Designing a minibinder against a sulfate transport ATP-binding protein

The target is the sulfate transport system ATP-binding protein from Pseudomonadota.

Target sequence: MSPPSQATGSPYLHADAVSVSYGATRVLDRVSLTVARGELVALLGSSGCGKTTLLRAIAGFVTPTEGRIVVDGRDITRLPPEARGTAMMFQSYALWPHMNVAANIGYGLRMRGRPRDEIAKRVGEMLRLLQLDGYGERSIAALSGGQKQRVALGRALAVDPSVLLLDEPMSNLDYRVRLELRHELRALQQRVGITAVYVTHDREEALTLADRIAVIDAGRIAQLGTPDEVFHRPVSPFVAGFMGADNAIDVVHAGDGWSWPAGGAGTRARAHFRADRARLAPPGTDAGRGTLAIDGAVVQRVYLGTQYRYRVHAGADDFWVDDPERRDEGAAVRVLVPPDALLVFPAAA

Starting binder sequence: MLILLEAYPVEDNKGENYMHDAVYDKDEKKYKLKTYKYDDDDDDDDDDDPELVAEYELDYDNKDLSLDEQIWKIIEKRYKQKVDLYR

Co-folded model of the target and the binder:
Amino acid sequence: MSPPSQATGSPYLHADAVSVSYGATRVLDRVSLTVARGELVALLGSSGCGKTTLLRAIAGFVTPTEGRIVVDGRDITRLPPEARGTAMMFQSYALWPHMNVAANIGYGLRMRGRPRDEIAKRVGEMLRLLQLDGYGERSIAALSGGQKQRVALGRALAVDPSVLLLDEPMSNLDYRVRLELRHELRALQQRVGITAVYVTHDREEALTLADRIAVIDAGRIAQLGTPDEVFHRPVSPFVAGFMGADNAIDVVHAGDGWSWPAGGAGTRARAHFRADRARLAPPGTDAGRGTLAIDGAVVQRVYLGTQYRYRVHAGADDFWVDDPERRDEGAAVRVLVPPDALLVFPAAA
Amino acid sequence: MLILLEAYPVEDNKGENYMHDAVYDKDEKKYKLKTYKYDDDDDDDDDDDPELVAEYELDYDNKDLSLDEQIWKIIEKRYKQKVDLYR
């Protein structure tokens, strides 16, 4: 049976044209975001773009100057934080190091005055869910970074939140731990069915974890879409570059395709492409129909193991191109970019 | 009854460790930042509670400063240093 039809119904979380200012500084500018029930949406952007501010506005720590926030059909815009039913998982985890695992997970329930037997039952459920059976009495100091993260997640989930808010939860973990925890976090979120907003600056986290990605730039949503849409069909040069297509060159369309140099008659545009979607060929190589050909010289070679990454100088521009064949610095080359690898944006006319 | 809103661990320049709990006290109907000191140098028994060393009232209805701005200012003033709070 397919998952619930949340894509065809009302969104579970709806930030509707939300603006936030700190004094005279506008940090968010009419941001709109929808999240379906059980969906994980990643907020992706550079430091200072407003992604954490949006998260805090949803949590109630910041009141929007404009717009509204709706959860499960209920306008929560003016509700204080304690009335919203959200739970945050912080980058620092904020675990009490003198409390054991069980005490950390049950902390919010204890603060609320819940009976001791009810707390113990809920903590037991969380430990099983987190695959931390038998860890209840263990000291926080004895845990790996990944185990600490799972405990922090268990603490957030123990109070049964309506929305889980995750603020850069993997920022200081080594690469292999991050890979494992991404899969575990996603599997857990799906198993619980919790609606989540995940703040990150890491493209790989967003692409691998999220149902949809909101790319945020300067307090505005630059693009909202599935990982596939944002990665392969960016709507702007900013999003293209952010997703790794940061080679850029002026091109002209004259007849049967885009060509370089951009001098002459035809429609001018700016083309973006990824280093791994281009290749090097000898000068004079026939590009074939529709392939962009750029003549240049190798100015730098970087070994990547399976291939080299070359910096190529052509006209007034430098590009990066991946190619397995060794070439010397100074070599004349032709850069070939197939038409399905070009991301073309209108030039300011 | 207390509702935990957010927690901020801080290490001061002397190496002392603190936890700042932003809470709503439902009985008093007040927002508070409760500052606790704890010792992480020894293998302490888990029975010891951290020491409450300060308590600050927060004003949800403040027109000039949001809750997070109030918390930020309290923490920075207390330690007289720039503290990395996640923004």

All structures and binding effects here are computed predictions, not measurements.

Relative to the starting design, I3H/D21S is predicted to leave complex formation about the same. On the binder's first strand, histidine rests against target E82 as isoleucine did. On the second, the shorter S21 loses the hydrogen bond to target Y107 and only grazes W96. A new backbone hydrogen bond between binder R87 and target T52 may compensate. Neither mutation is kept.

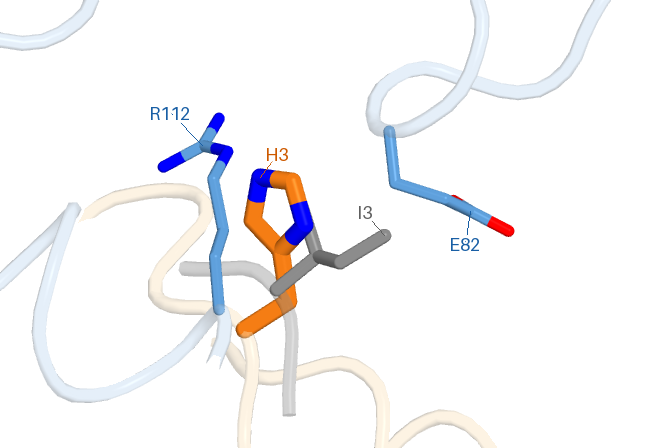
I3H beside target E82 and R112, with the old side chain gray, the new one orange and target residues blue. Each close-up shows one of several predicted models, with close polar atoms joined by dashes; a bond that most other predictions lack is treated as absent in the text.

Adding E6Q/I71E should make binding weaker. Binder E6, on the first strand, forms a salt bridge with target R56 and lies against F61 and F90, while I71, in the binder's helix, also meets target F61. The variant cannot be placed reliably, so a penalty for putting charge beside that aromatic ring is only an inference. The starting design stays.

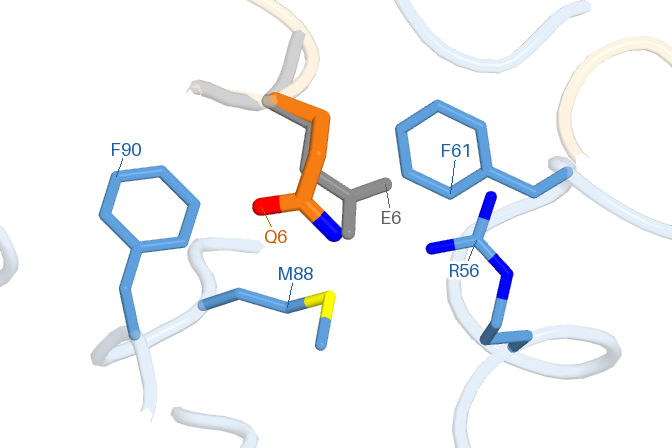
E6Q among target R56, F61, M88 and F90.

The modelled outcome of D49E is an essentially unchanged complex. Neither acid makes a lasting contact from this binder loop, so the extra methylene presumably has nothing to engage. It is not kept.

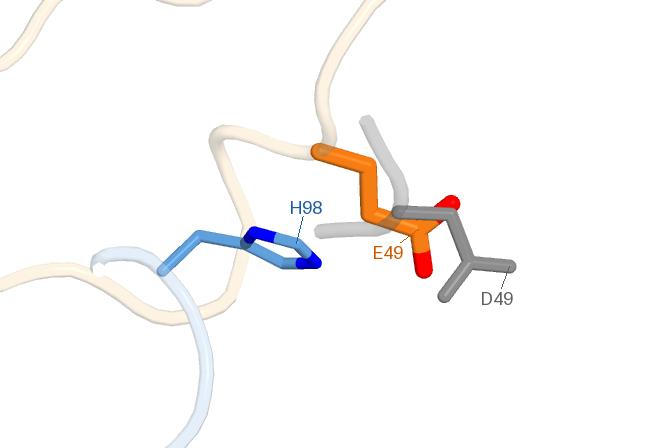
D49E with target H98.

What L67V/I71L is expected to produce is weaker binding. Both original helix residues touch target F61, and binder L67 also hydrogen bonds to its backbone and reaches target P81. No dependable pose emerges to explain the loss, though such conservative mutations suggest that shape matters here as well as hydrophobicity. The pair is dropped.

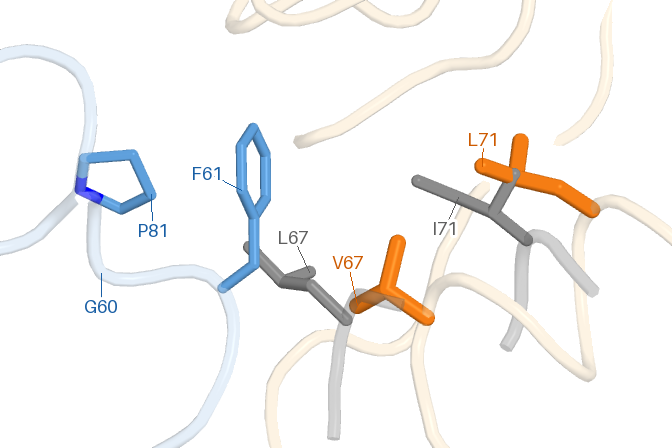
L67V/I71L with target G60, F61 and P81.

Grafting Y31H onto the starting design improves its predicted grip. On the binder's third strand, histidine keeps both the hydrogen bond and the packing that tyrosine had with target E82. Elsewhere, binder Y60 gains contact with target R78 and L79, and binder D68 with target V62, so the smaller ring may let the surfaces settle closer. This becomes the best design so far.

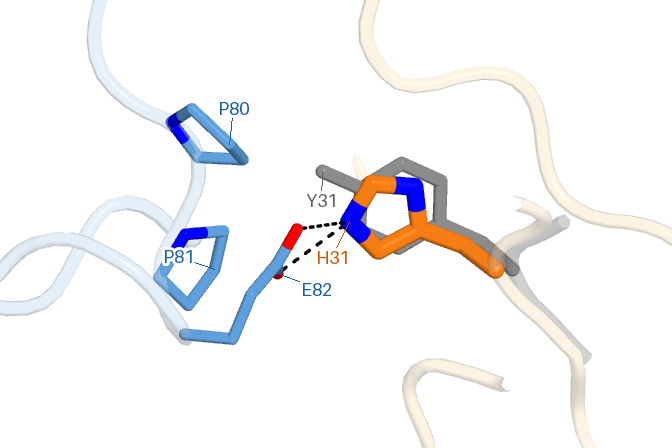
Y31H beside target P80, P81 and E82.

Relative to the best design so far, Y86F seems to leave modelled complex formation unaffected. This binder loop tyrosine has no consistent partner in the current design, whereas phenylalanine leans on target R56, and binder P50 picks up target W96. These contacts bring no evident benefit, and the tyrosine stays.

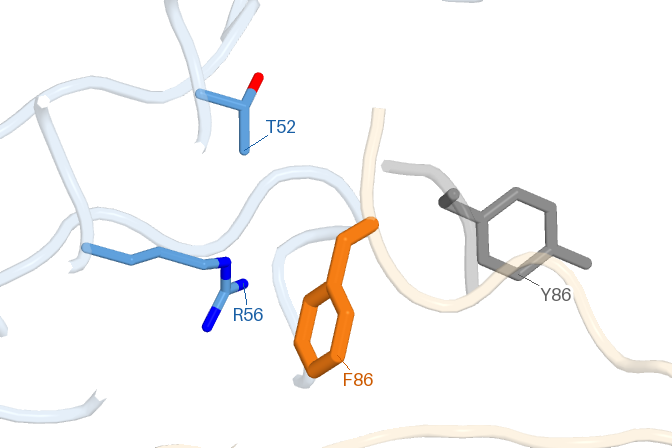
Y86F with target T52 and R56, the old binder superimposed on the new pose.

Adding E6Q/D68I should make binding far weaker. Both binder acids form salt bridges with target R56, and both bridges disappear. Binder Q6 hydrogen bonds to target R155 instead, while I68 stays against target R56 and F61. The binder shifts, and its M1, L4 and L5 lose target R112, Y107 and P81, respectively. In this background, the acids may be needed to hold the pose. The variant is dropped.

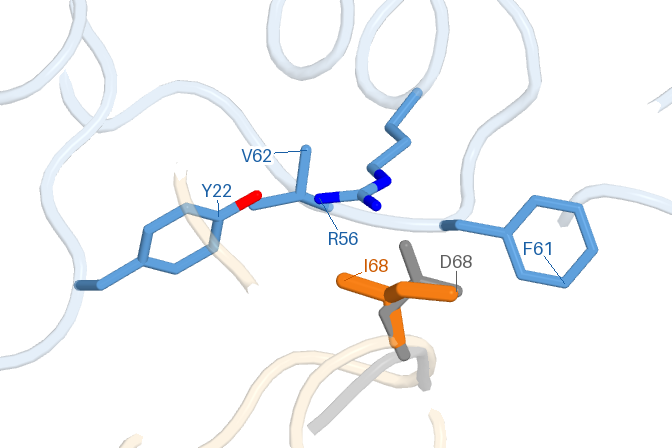
D68I among target Y22, R56, F61 and V62.

The computed outcome of A7Q/D42A is a more stable complex. On the binder's first strand, A7 touched target W96; the longer glutamine reaches target F90 and hydrogen bonds to R155. Binder loop position 42 goes from no stable contact to brushing target H98. Binder L2 also gains a backbone hydrogen bond with target R112, and binder R87 a salt bridge with target D167. The glutamine's new contacts are suggestive, but its effect is not isolated. Both mutations carry forward.

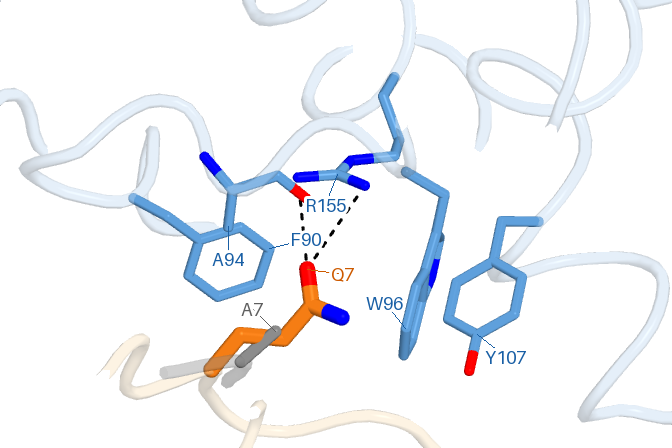
A7Q with target F90, A94, W96, Y107 and R155.

What D48G produces is essentially unaltered predicted binding. Aspartate and glycine alike only skim target H98, so this binder loop side chain probably contributes little. The mutation is left out.

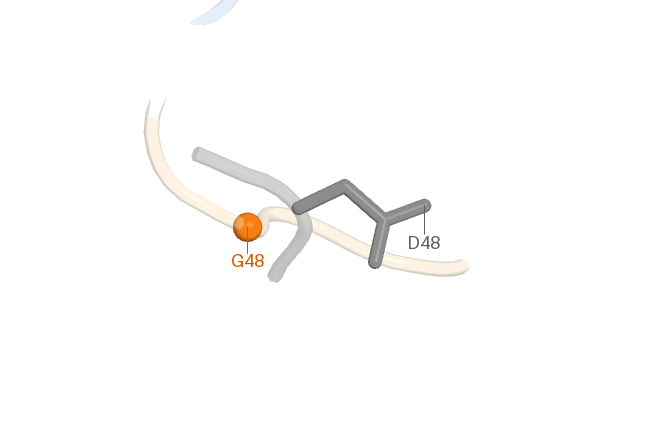
D48G, with no target residue near enough to be drawn.

Grafting L67V/E69M onto the best design so far loosens its modelled grip. Valine hardly reaches target F61, losing leucine's backbone hydrogen bond there and its contact with target P81, while methionine gives up glutamate's contact with target Y22. Binder Y60 also loses its hydrogen bonds to the backbone of target R78 and L79. Short, branched valine may suit this helix poorly, although it is never tested alone. Neither mutation is kept.

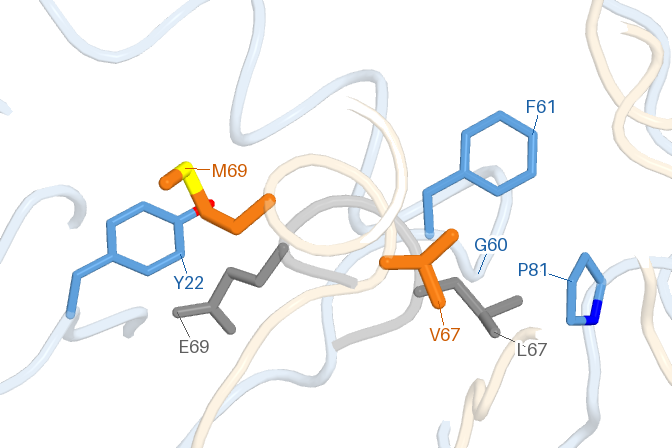
L67V/E69M with target Y22, G60, F61 and P81.

Relative to the best design so far, E6Q/D21E is predicted to favor complex formation. Binder Q6 keeps target F61 but loses F90 and the R56 salt bridge. Where binder D21 only hydrogen bonded to target Y107, the longer glutamate bonds to both W96 and Y107 and lies against them. That reach plausibly outweighs the lost bridge, and E6Q evidently can be accommodated with suitable partners. Both carry forward.

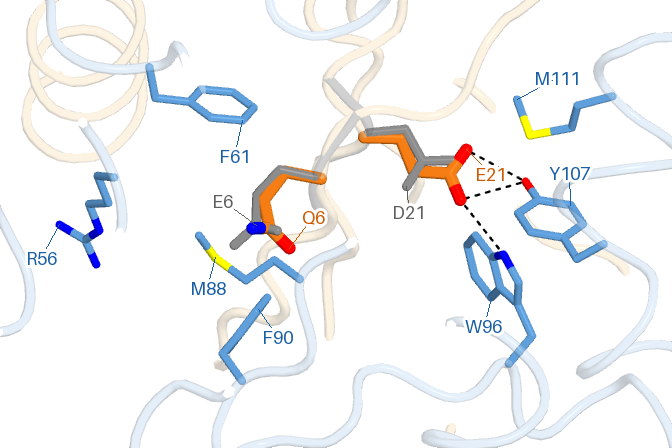
E6Q/D21E with target R56, F61, F90, W96 and Y107.

Adding Q7P/S66P should make binding much weaker. Binder P7 touches target W96 and R155 but loses glutamine's hydrogen bond to the latter. In the loop before the binder's helix, P66 trades serine's hydrogen bond to the target F61 backbone for contact with target Y22. The pose moves, breaking the backbone pairing of binder L2 with target M111 and R112. Proline is rigid and lacks an amide hydrogen, so either mutation could distort the binder. Both are discarded.

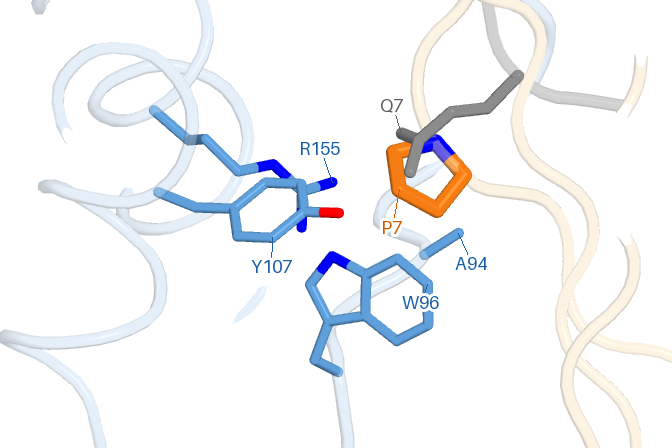
Q7P with target A94, W96, Y107 and R155.

The predicted outcome of D68I/W72F is a stabilized complex. In the binder's helix, isoleucine gives up the salt bridge to target R56 and contact with V62, but nestles among Y22, R56 and F61 and retains the backbone hydrogen bond to F61. Either ring at binder position 72 only grazes target R56. Binder Y8, Y86 and R87 gain target F90, T25 and Q91, respectively. The design now contains E6Q/D68I, which fared so badly earlier; perhaps binder Q7 and E21 now secure the pose, though W72F may also contribute. Both mutations are kept.

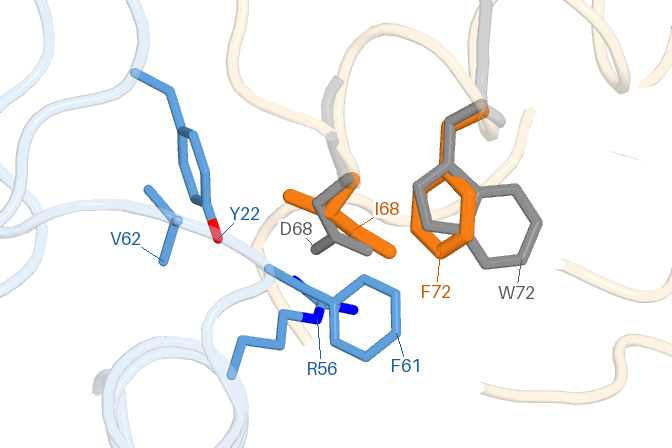
D68I/W72F with target Y22, R56, F61 and V62.

What A42N/E69N is expected to produce is weaker binding. Binder position 42 goes from brushing target P97 to resting on A141, and binder N69 touches target Y22 as glutamate did. The contacts do not explain the loss, and the variant is set aside.

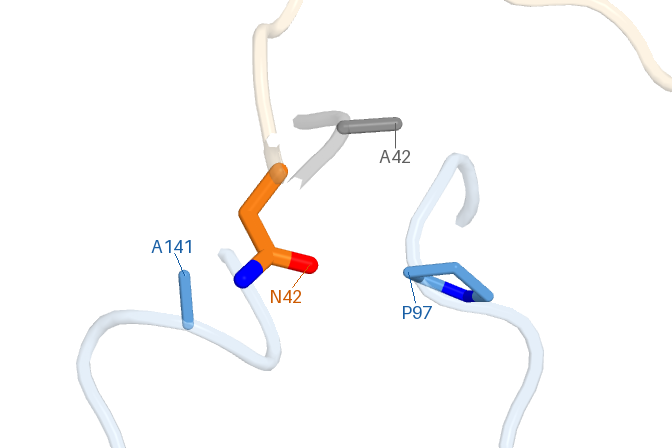
A42N with target P97 and A141.

Grafting E21I/Y60D onto the best design so far loosens its computed grip. Isoleucine cannot replace glutamate's hydrogen bonds to target W96 and Y107. In the binder loop, aspartate loses tyrosine's bonds to the backbone of target R78 and L79 and scarcely meets P80 and P81. Two attachment points erode together, so either could be responsible. Neither mutation is kept.

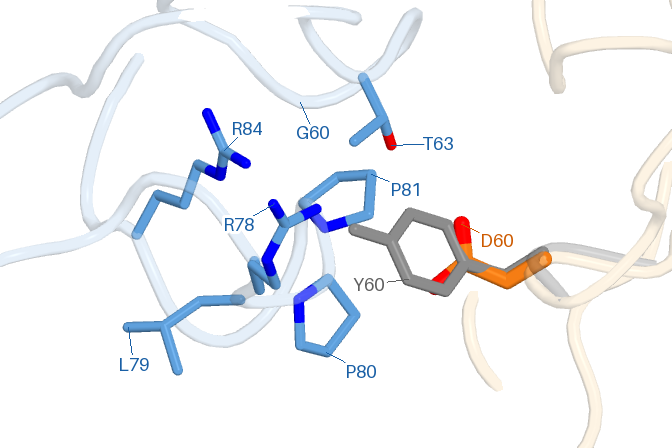
Y60D with target G60, R78, L79, P80 and P81.

Relative to the best design so far, M1W/E21W seems to disfavor modelled complex formation. Binder W1 contacts target M111 instead of R112 and G113, and binder L2 loses its backbone pairing with target M111 and R112. Binder W21 lies against target L95, W96 and P97 but forfeits the hydrogen bonds to W96 and Y107. Added bulk apparently does not repay these losses, and the pair is dropped.

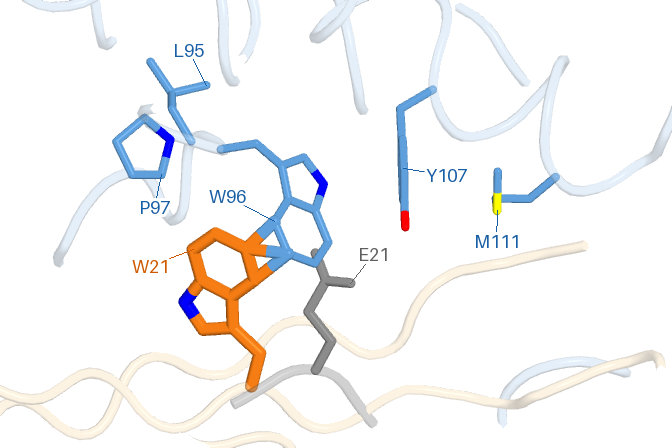
E21W with target L95, W96, P97, Y107 and M111.

The overall best design carries E6Q/A7Q/D21E/Y31H/D42A/D68I/W72F. It is predicted to bind far better than the start, with a confidently modelled interface.

Final binder sequence: MLILLQQYPVEDNKGENYMHEAVYDKDEKKHKLKTYKYDDDADDDDDDDPELVAEYELDYDNKDLSLIEQIFKIIEKRYKQKVDLYR

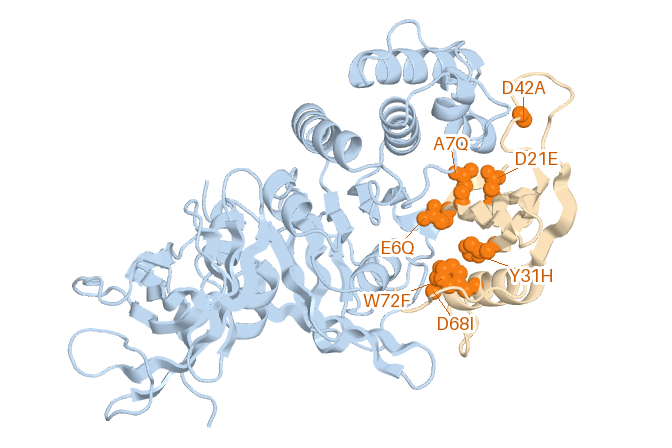
The final complex, with the target pale blue, the binder pale orange and side chains that differ from the start as orange spheres.

The predictions favor a binder that combines fitted hydrophobic packing with well-placed hydrogen bonds. Around target F61, they favor aliphatic binder residues L67, I68 and I71, with binder Y60 lying along target R78 to P81 and bonding to its backbone. Polar side chains with enough reach suit the neighboring surface: binder Q7 for target R155, binder E21 for target W96 and Y107, and binder H31 for target E82. Binder L2 adds backbone pairing with target M111 and R112. Among the retained mutations, only Y31H is tested alone.

The predictions disfavor variants with proline at binder positions 7 and 66, tryptophan at 1 and 21, valine at 67, a replacement for I71, or isoleucine at 21 together with aspartate at 60. Small changes at binder positions 48 and 49 offer little. The salt bridges from binder positions 6 and 68 to target R56 appear dispensable, but removing both is favored only in a design with added contacts elsewhere.